# Shaping a minibinder against a PEP-CTERM protein

A phenylalanine on a loop, beside a sheet rich in small and polar side chains, marked the binding site on this PEP-CTERM protein-sorting domain-containing protein from the Telluria group. All structures and effects came from calculated models and interface scores, with no experiment behind them.

Target: MTKLIKYCLAAALAFGSAQASAGYIDLSQVQDVSAVLEEASSYDFGHRIVTTAAPGAANNGFSDRYTFALTTSYQTNALMTSTLYSDNTGLVITGFNLRTGAGALVFAGSVNPLFDAADQAWEFAGDRALTSGSYYLEVTGYTTAADASYSGTLAINAVPEPTSLALMLGGLAVLGVAMRRRA

Starting 65-residue binder: MEVIVIFIYGFKFDLFPIDVPDENAEDVDVELDFEGKTYKVRADLKKIDPKRKNPTVWVKYEESQ

Here is the predicted structure of the unmutated complex.
């Protein structure tokens, strides 16, 4: 075995085939959306995933993060869809979650079952307001297609400033958005 | 052809299946019932991905007068 052969990755790069050498490719991205989210009250997120692994390879995985900071309290709502092609290849989404900056789960997303014919759709609606602090939206999954994408929107709505703490404690107003999405 | 309209209204949204009889249509006018009110919108079908099993189109509704 020559010294140059131990650089299989370098040789594969020379032939444009370095991509399959390990059998697993981490496709994750991280984006800081702090500058946009509070000002626009929403952020359109997405990831087009292109891989050189053969279609159907289950180990082309990702754990995407869209990080942000909130300066006050907000209700949140989020929806995404992902590619599903007619041959049943596409992105397999395994999680759609809101987490604190430290990684604690705040809201767990779920698959939207309302339209059997729809592409994979995941959603969550917060049943309580987020307080000020650091958060991220997490999209996890893997691809079974060479070129597939997801897209979605994360929306926030400022919680009206309570005129009294008793009104806040007496009400469950934070749940209203989630219940409407089920109608 | 069934198309799923993803209707965005501020921080709220919902999914609406619609039937588009003309598969070559570049747009379609639809009425969507959202939160007890009917919204008339035009969905731009030129941006659908024809390779998808279930095509989707995003419609952001803005109340700017």
């Amino acid at each position: 075995m020559t010294k140059l052969i131990k650089y299989c990755l370098a040789a594969a790069l020379a032939f444009g085939s370095a991509q399959a050498s390990a059998g697993y490719i981490d496709l994750s991205q991280v984006q800081d959306v702090s500058a946009v989210l509070e000002e626009a009250s929403s952020y359109d997120f997405g990831h087009r995933i292109v891989t050189t692994a053969a279609p159907g390879a289950a180990n082309n995985g990702f754990s995407d993060r869209y990080t942000f900071a909130l300066t006050t309290s907000y209700q949140t709502n989020a929806l995404m869809t992902s590619t599903l092609y007619s041959d049943n290849t596409g992105l397999v989404i395994t999680g759609f979650n809101l987490r604190t900056g430290a990684g604690a789960l705040v809201f767990a997303g779920s698959v939207n079952p309302l339209f059997d014919a729809a592409d994979q759709a995941w959603e969550f609606a917060g049943d309580r307001a987020l307080t000020s602090g650091s958060y991220y939206l997490e999209v996890t999954g893997y691809t079974t297609a060479a070129d597939a994408s997801y897209s979605g929107t994360l929306a926030i709505n400022a919680v009206p400033e309570p005129t009294s703490l008793a009104l806040m404690l007496g009400g469950l107003a934070v749940l209203g958005v989630a219940m409407r999405r089920r109608a | 052809m069934e198309v799923i309209v993803i209707f965005i209204y501020g921080f709220k949204f919902d999914l609406f299946p619609i039937d588009v009889p003309d598969e070559n249509a570049e747009d379609v006018d639809v009425e969507l019932d959202f939160e007890g009110k009917t919204y008339k919108v035009r969905a731009d079908l030129k941006k659908i991905d024809p390779k998808r099993k279930n095509p989707t189109v995003w419609v952001k509704y803005e109340e700017s007068q």

Each candidate was built from and compared with the template, the best design so far. Binder residues are given by position, while names such as F115 belong to the target.

## Candidate 1

L to A at position 15 shortened a strand residue touching N112 and F115. N to Q at position 54 lengthened a loop residue that met A118 and hydrogen-bonded to the A117 backbone.

The pair was predicted to be tolerated, without gain, and the template stayed. Alanine only grazed F115 and glutamine moved to D119. Position 6 reached F115, perhaps compensating.

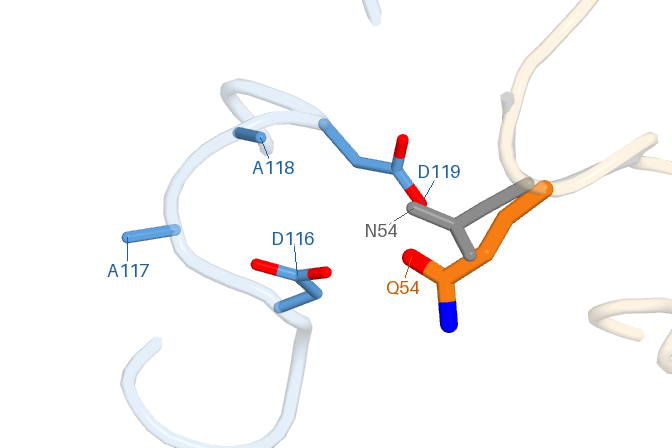
N to Q at position 54 near A117 and D119, with old side chains gray, new ones orange and target residues blue. These views use one predicted model apiece and draw its polar contacts as dashes; the description keeps to bonds found in a majority of the models.

## Candidate 2

The edits were F to G at position 11, which lay against N77 and A155 through N157; R to Q at position 52, salt-bridged to D119; W to F at position 58, covering S151 through T153; and K to E at position 60, paired with D44.

This candidate ranked far worse, and no reliable complex emerged. Lost aromatic surface and an acid facing D44 were plausible, inseparable causes.

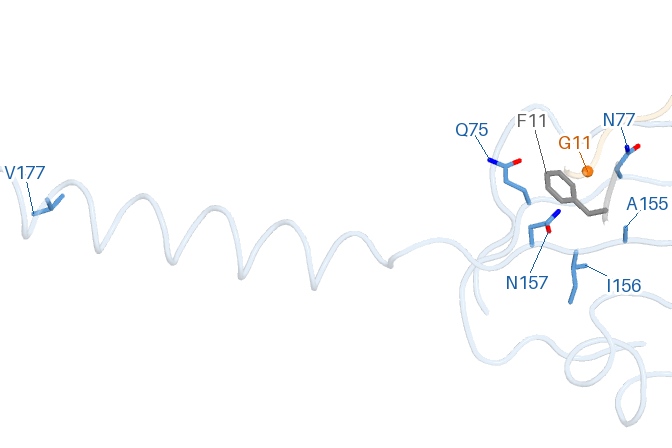
F to G at position 11 near N77, A155 and N157.

## Candidate 3

I to L at position 6 altered a strand contact with L79 and T81. F to Y at position 13 added a hydroxyl to the strand ring lying over N77, A78 and L79.

The result was inferior by the score. Tyrosine hydrogen-bonded to E123 but left N77 and A78, while leucine lost T81. The new bond apparently did not repay the lost packing.

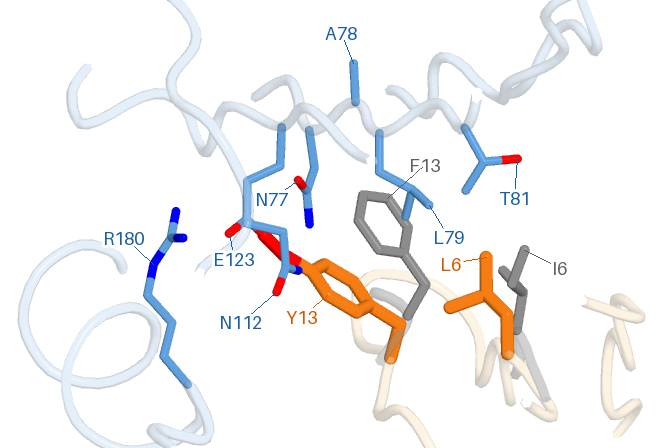
F to Y at position 13 and I to L at position 6 near L79, T81 and E123.

## Candidate 4

L to D at position 15 charged the contact with N112 and F115. D to E at position 49 extended a loop residue that brushed Y85.

These edits were predicted to impair binding severely, leaving the binder's placement uncertain. The aspartate was the likelier cause, since burying a carboxylate among hydrophobic groups costs hydration.

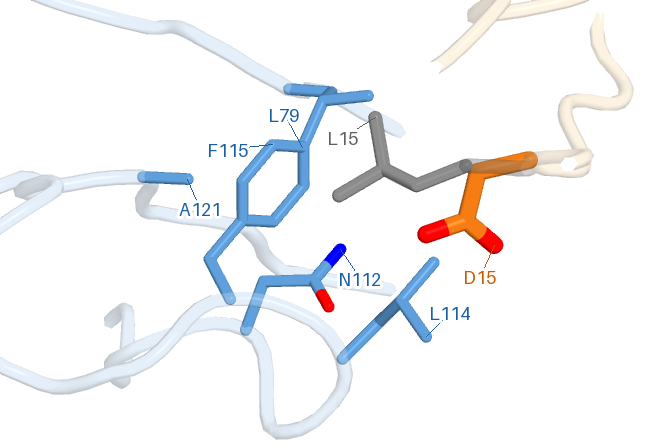
L to D at position 15 near L79, N112 and F115.

## Candidate 5

G to S at position 10 changed a loop residue without lasting target contact. F to W at position 13 enlarged the ring over N77, A78 and L79.

The candidate ranked level with the template, which was retained. Tryptophan kept those contacts and hydrogen-bonded to E123, but losses elsewhere, at F115, S86 and S151, may have offset this.

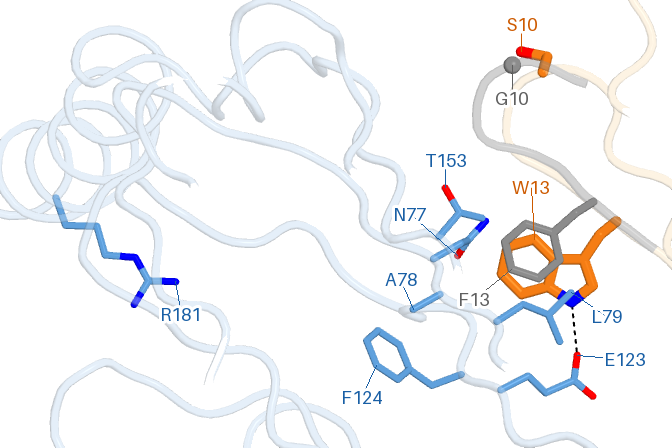
F to W at position 13 and G to S at position 10 near N77, L79 and E123.

## Candidate 6

L to F at position 15 put a ring at the N112 and F115 contact. R to Q at position 52 removed the arginine that bonded to D119 and the S82 backbone.

The pair was superior by the score and became the template. Phenylalanine additionally reached L79, glutamine settled against T83 and Y85, and positions 54 and 56 met F115. Fuller packing probably outweighed the lost salt bridge.

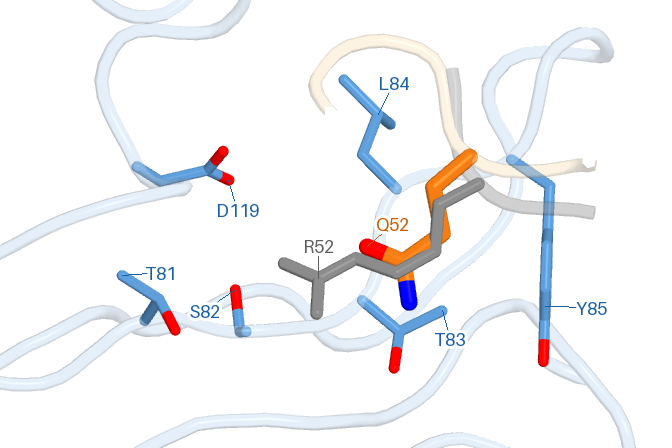
R to Q at position 52 near T83, Y85 and D119.

## Candidate 7

F to K at position 13 replaced the ring against N77 through L79 and E123. W to H at position 58 shrank the strand residue covering L79, S151 and G152.

The combination was computed to be highly unfavorable. Lysine formed a salt bridge with E123, but histidine retained only G152. An ion pair seemed a poor exchange for broad aromatic surfaces.

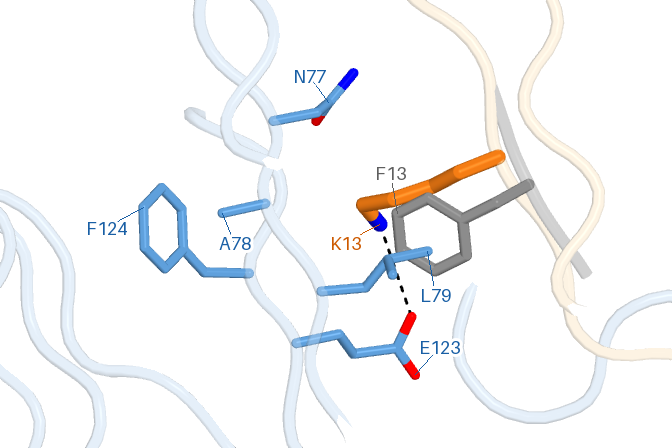
F to K at position 13 near L79 and E123.

## Candidate 8

D to S at position 27 changed a strand residue lacking steady target contact. T to H at position 56 enlarged a strand residue touching F115.

These edits were predicted to improve binding and were carried forward. Histidine spanned F115 and T81, hydrogen-bonding to the latter, while position 54 bonded to Q120. A polar ring plausibly suited this mixed surface, although the serine's share was unknown.

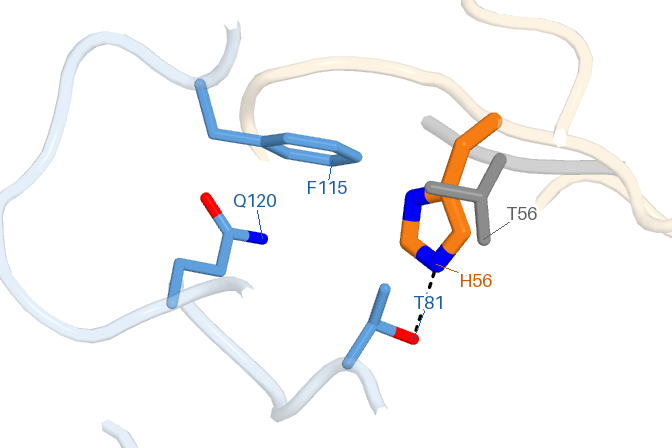
T to H at position 56 near T81, F115 and Q120.

## Candidate 9

F to G at position 11 stripped the ring beside N77 and A155. It came with F to Y at position 15, against L79 and F115; P to K at position 17, touching L114; and H to I at position 56, bonded to T81.

The set was predicted to be very damaging. Glycine kept only a backbone bond, now to N157, tyrosine lost F115, and isoleucine could not hydrogen-bond to T81. These losses probably overwhelmed lysine's new bond to the L114 backbone.

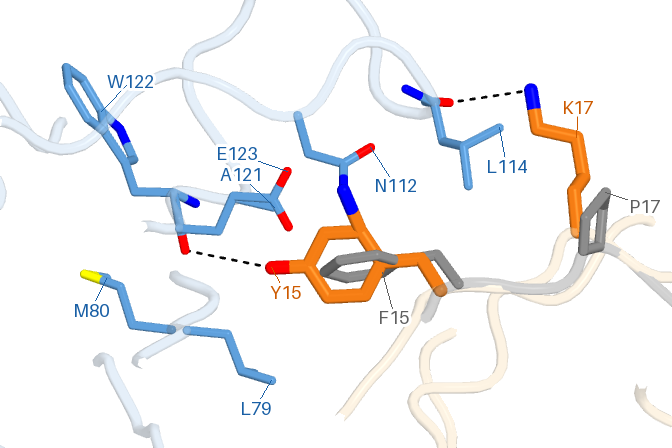
F to Y at position 15 and P to K at position 17 near L79, N112 and L114.

## Candidate 10

F to Y at position 11 and F to Y at position 15 added hydroxyls to the rings facing N77 and F115, respectively.

Both together were predicted to be tolerated, and the template stood. Position 11 kept its backbone bond to N77 but lost I156, while position 15 gained a hydrogen bond to E123. Preserving the rings apparently preserved most of the fit.

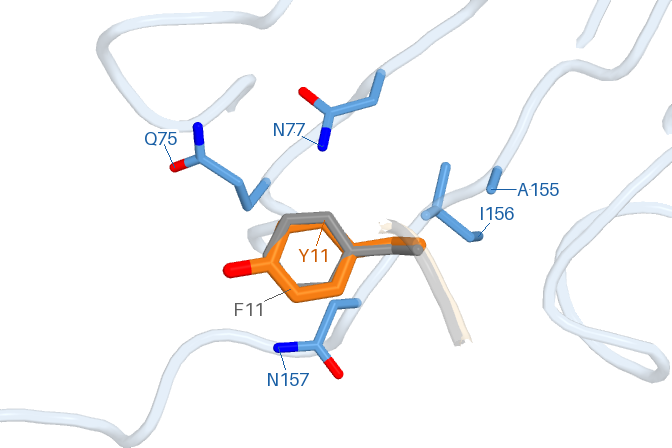
F to Y at position 11 near Q75, N77 and N157.

## Candidate 11

F to M at position 11 replaced the ring beside N77 with a flexible chain. Q to N at position 52 shortened a residue lying along T83 through Y85 and bonded to the L84 backbone.

This candidate ranked worse. Methionine kept the old contacts and added T76, whereas asparagine abandoned its loop contacts for a bond to Q120, making it the likelier liability.

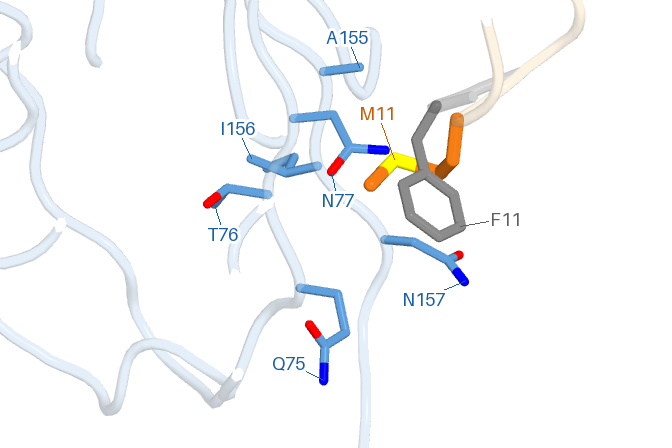
F to M at position 11 near T76, N77 and I156.

## Candidate 12

P to E at position 17 changed a strand contact with L114. K to R at position 60 exchanged the base paired with D44.

The score was essentially unchanged, so neither edit was kept. Glutamate only skimmed L114, and arginine maintained the salt bridge, suggesting that either positive side chain could serve.

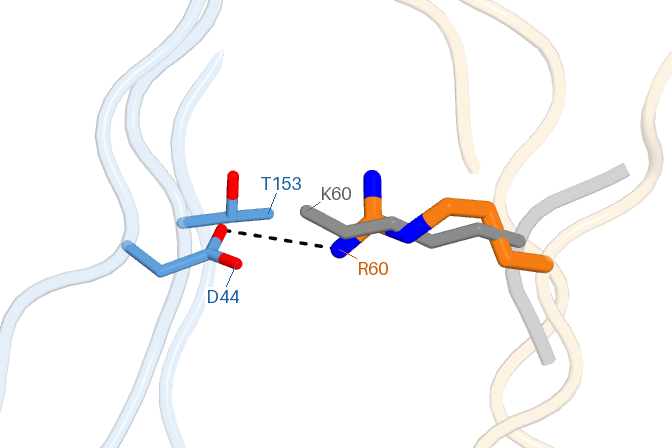
K to R at position 60 near D44 and T153.

## Candidate 13

The edits were F to H at position 11, beside N77, A155 and N157; K to R at position 12, grazing N77; K to E at position 51, against Y85; and S to P at position 64, without steady contact.

The set was predicted to be advantageous and became the template. Histidine kept the backbone bond to N77 while touching less surface, and positions 12 and 64 gained nothing evident. Position 51 formed backbone-mediated hydrogen bonds with S86, a plausible but unisolated source of the gain.

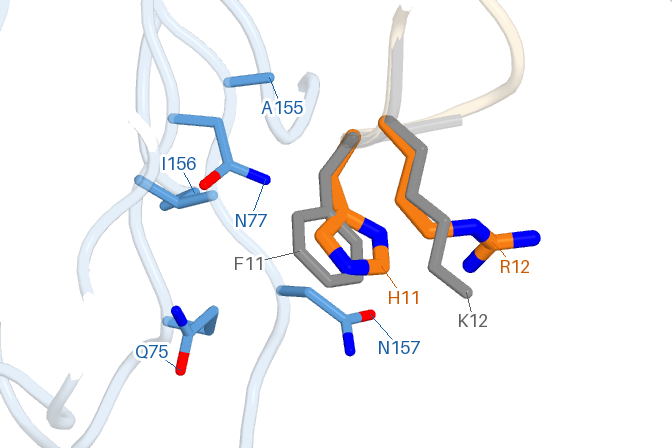
F to H at position 11 and K to R at position 12 near N77, A155 and N157.

## Candidate 14

I to K at position 4 charged a strand contact with L114 and F115. F to L at position 15 removed the ring touching L79, N112 and F115.

The pair was computed to be unfavorable. Lysine kept its neighbors, but leucine lost L79, and position 52 left L84 and Y85. Thinner hydrophobic coverage was a likely cause.

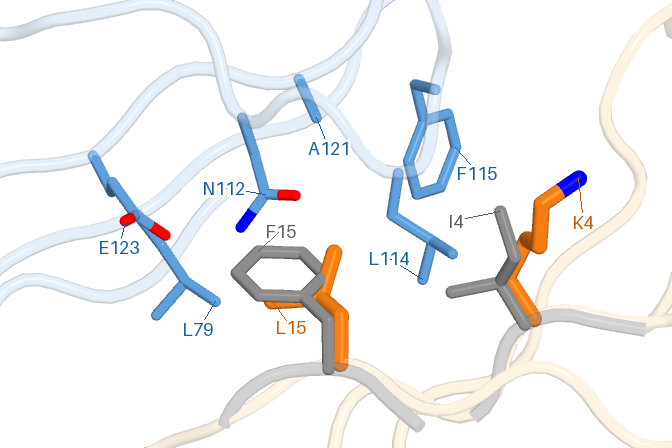
F to L at position 15 and I to K at position 4 near L79, L114 and F115.

## Candidate 15

G to E at position 10, grazing A155, accompanied F to L at position 15, against L79 and F115; P to A at position 17, touching L114; and H to Y at position 56, against T81 and F115.

The candidate was inferior by the score. Leucine kept the old contacts and tyrosine hydrogen-bonded to T81, but glutamate and alanine made only faint contact. Loss of the backbone pairing between position 51 and S86 may have contributed.

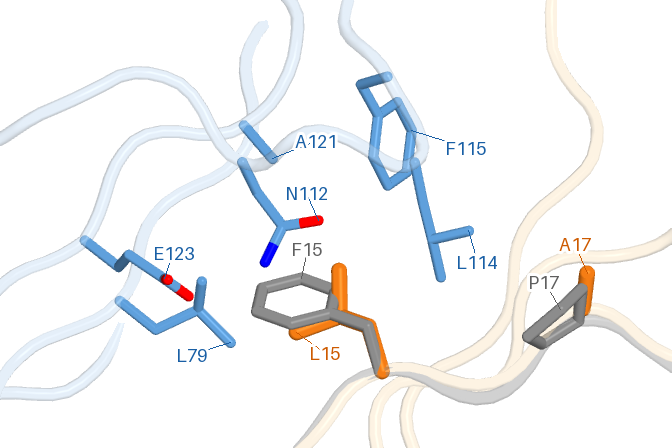
F to L at position 15 and P to A at position 17 near L79, L114 and F115.

## Candidate 16

F to W at position 16 enlarged a strand residue that brushed L114. Q to Y at position 52 placed a ring along T83 through Y85.

The edits were predicted to impair binding sharply. Tryptophan made no lasting contact, and tyrosine bonded to T83 but lost L84. These modest changes did not explain so large a drop.

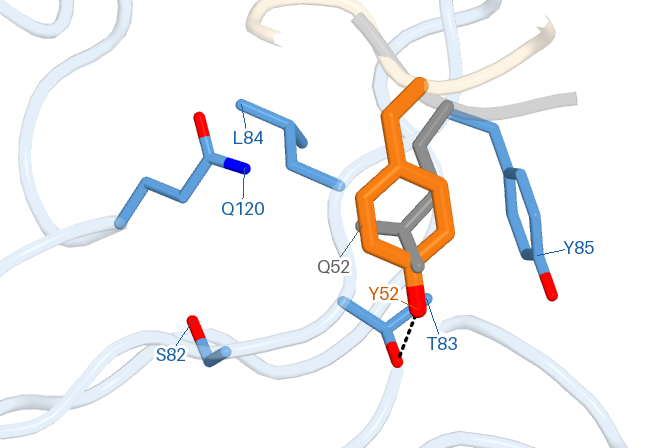
Q to Y at position 52 near T83, L84 and Y85.

## Candidate 17

I to L at position 4 reshaped the contact with L114 and F115. N to M at position 54 removed an amide that touched F115 and D116 and hydrogen-bonded to Q120.

This pair ranked far worse. Leucine kept its partners, while methionine retained only F115, and other contacts with L79, L84 and L114 disappeared. The amide may have helped seat the binder's loop.

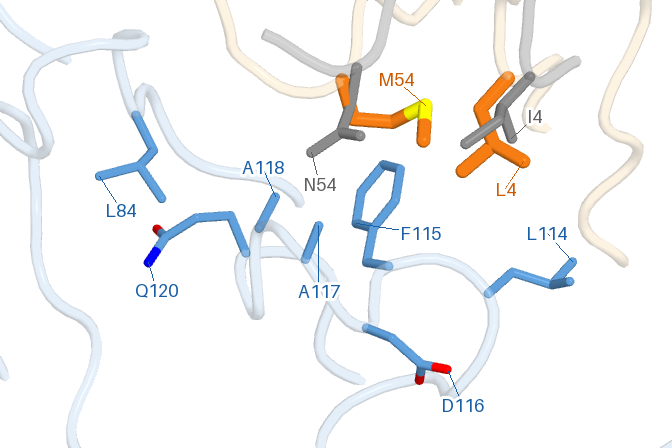
N to M at position 54 and I to L at position 4 near F115, D116 and Q120.

## Candidate 18

F to Q at position 15 made the contact with L79, N112 and F115 polar. E to F at position 51 replaced the residue touching Y85 and bonded to S86.

The result was computed to be strongly unfavorable, with no trustworthy binding geometry. Lost hydrophobic packing or a disturbed loop could each have been responsible.

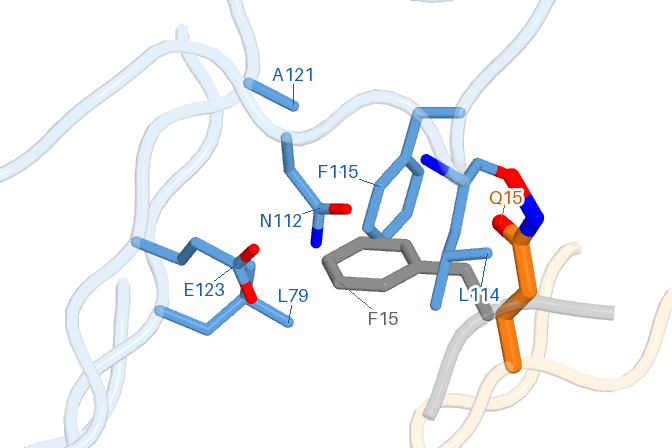
F to Q at position 15 near L79, N112 and F115.

## What the predictions favored

Candidate 13 was best overall, ranking far better than the start with a confidently predicted interface. It carried the edits from candidates 6, 8 and 13.

Final binder: MEVIVIFIYGHRFDFFPIDVPDENAESVDVELDFEGKTYKVRADLKKIDPEQKNPHVWVKYEEPQ

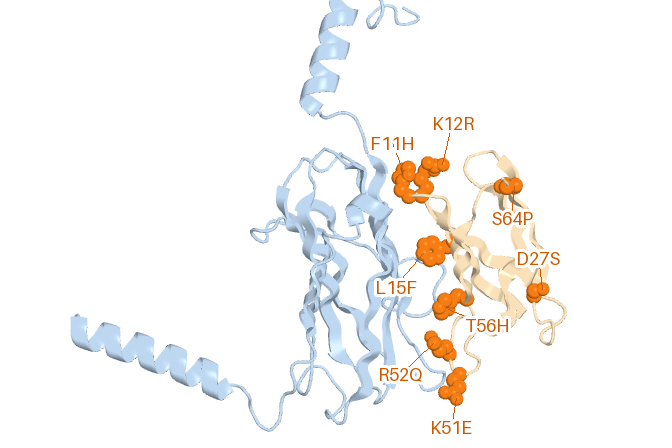
The final complex, with the target pale blue, the binder pale orange and side chains differing from the start as orange spheres.

The predictions favored aromatic coverage around L79 and F115: phenylalanine at positions 13 and 15 and tryptophan at position 58, supported by isoleucines at positions 4 and 8. Histidine at position 56 bridged T81 and F115. Position 11 accepted several rings that preserved its backbone bond to N77.

At the edges, the models favored polar residues: glutamate, glutamine and lysine at positions 51 through 53 along T83 through N88, asparagine at position 54 for Q120, and a positive charge at position 60 for D44.

Because edits came in groups, individual effects remained inferences. The predictions argued against glycine at position 11, aspartate or glutamine at position 15, smaller rings at position 58, asparagine or tyrosine at position 52, methionine at position 54, and trading aromatic packing for a polar bond to E123.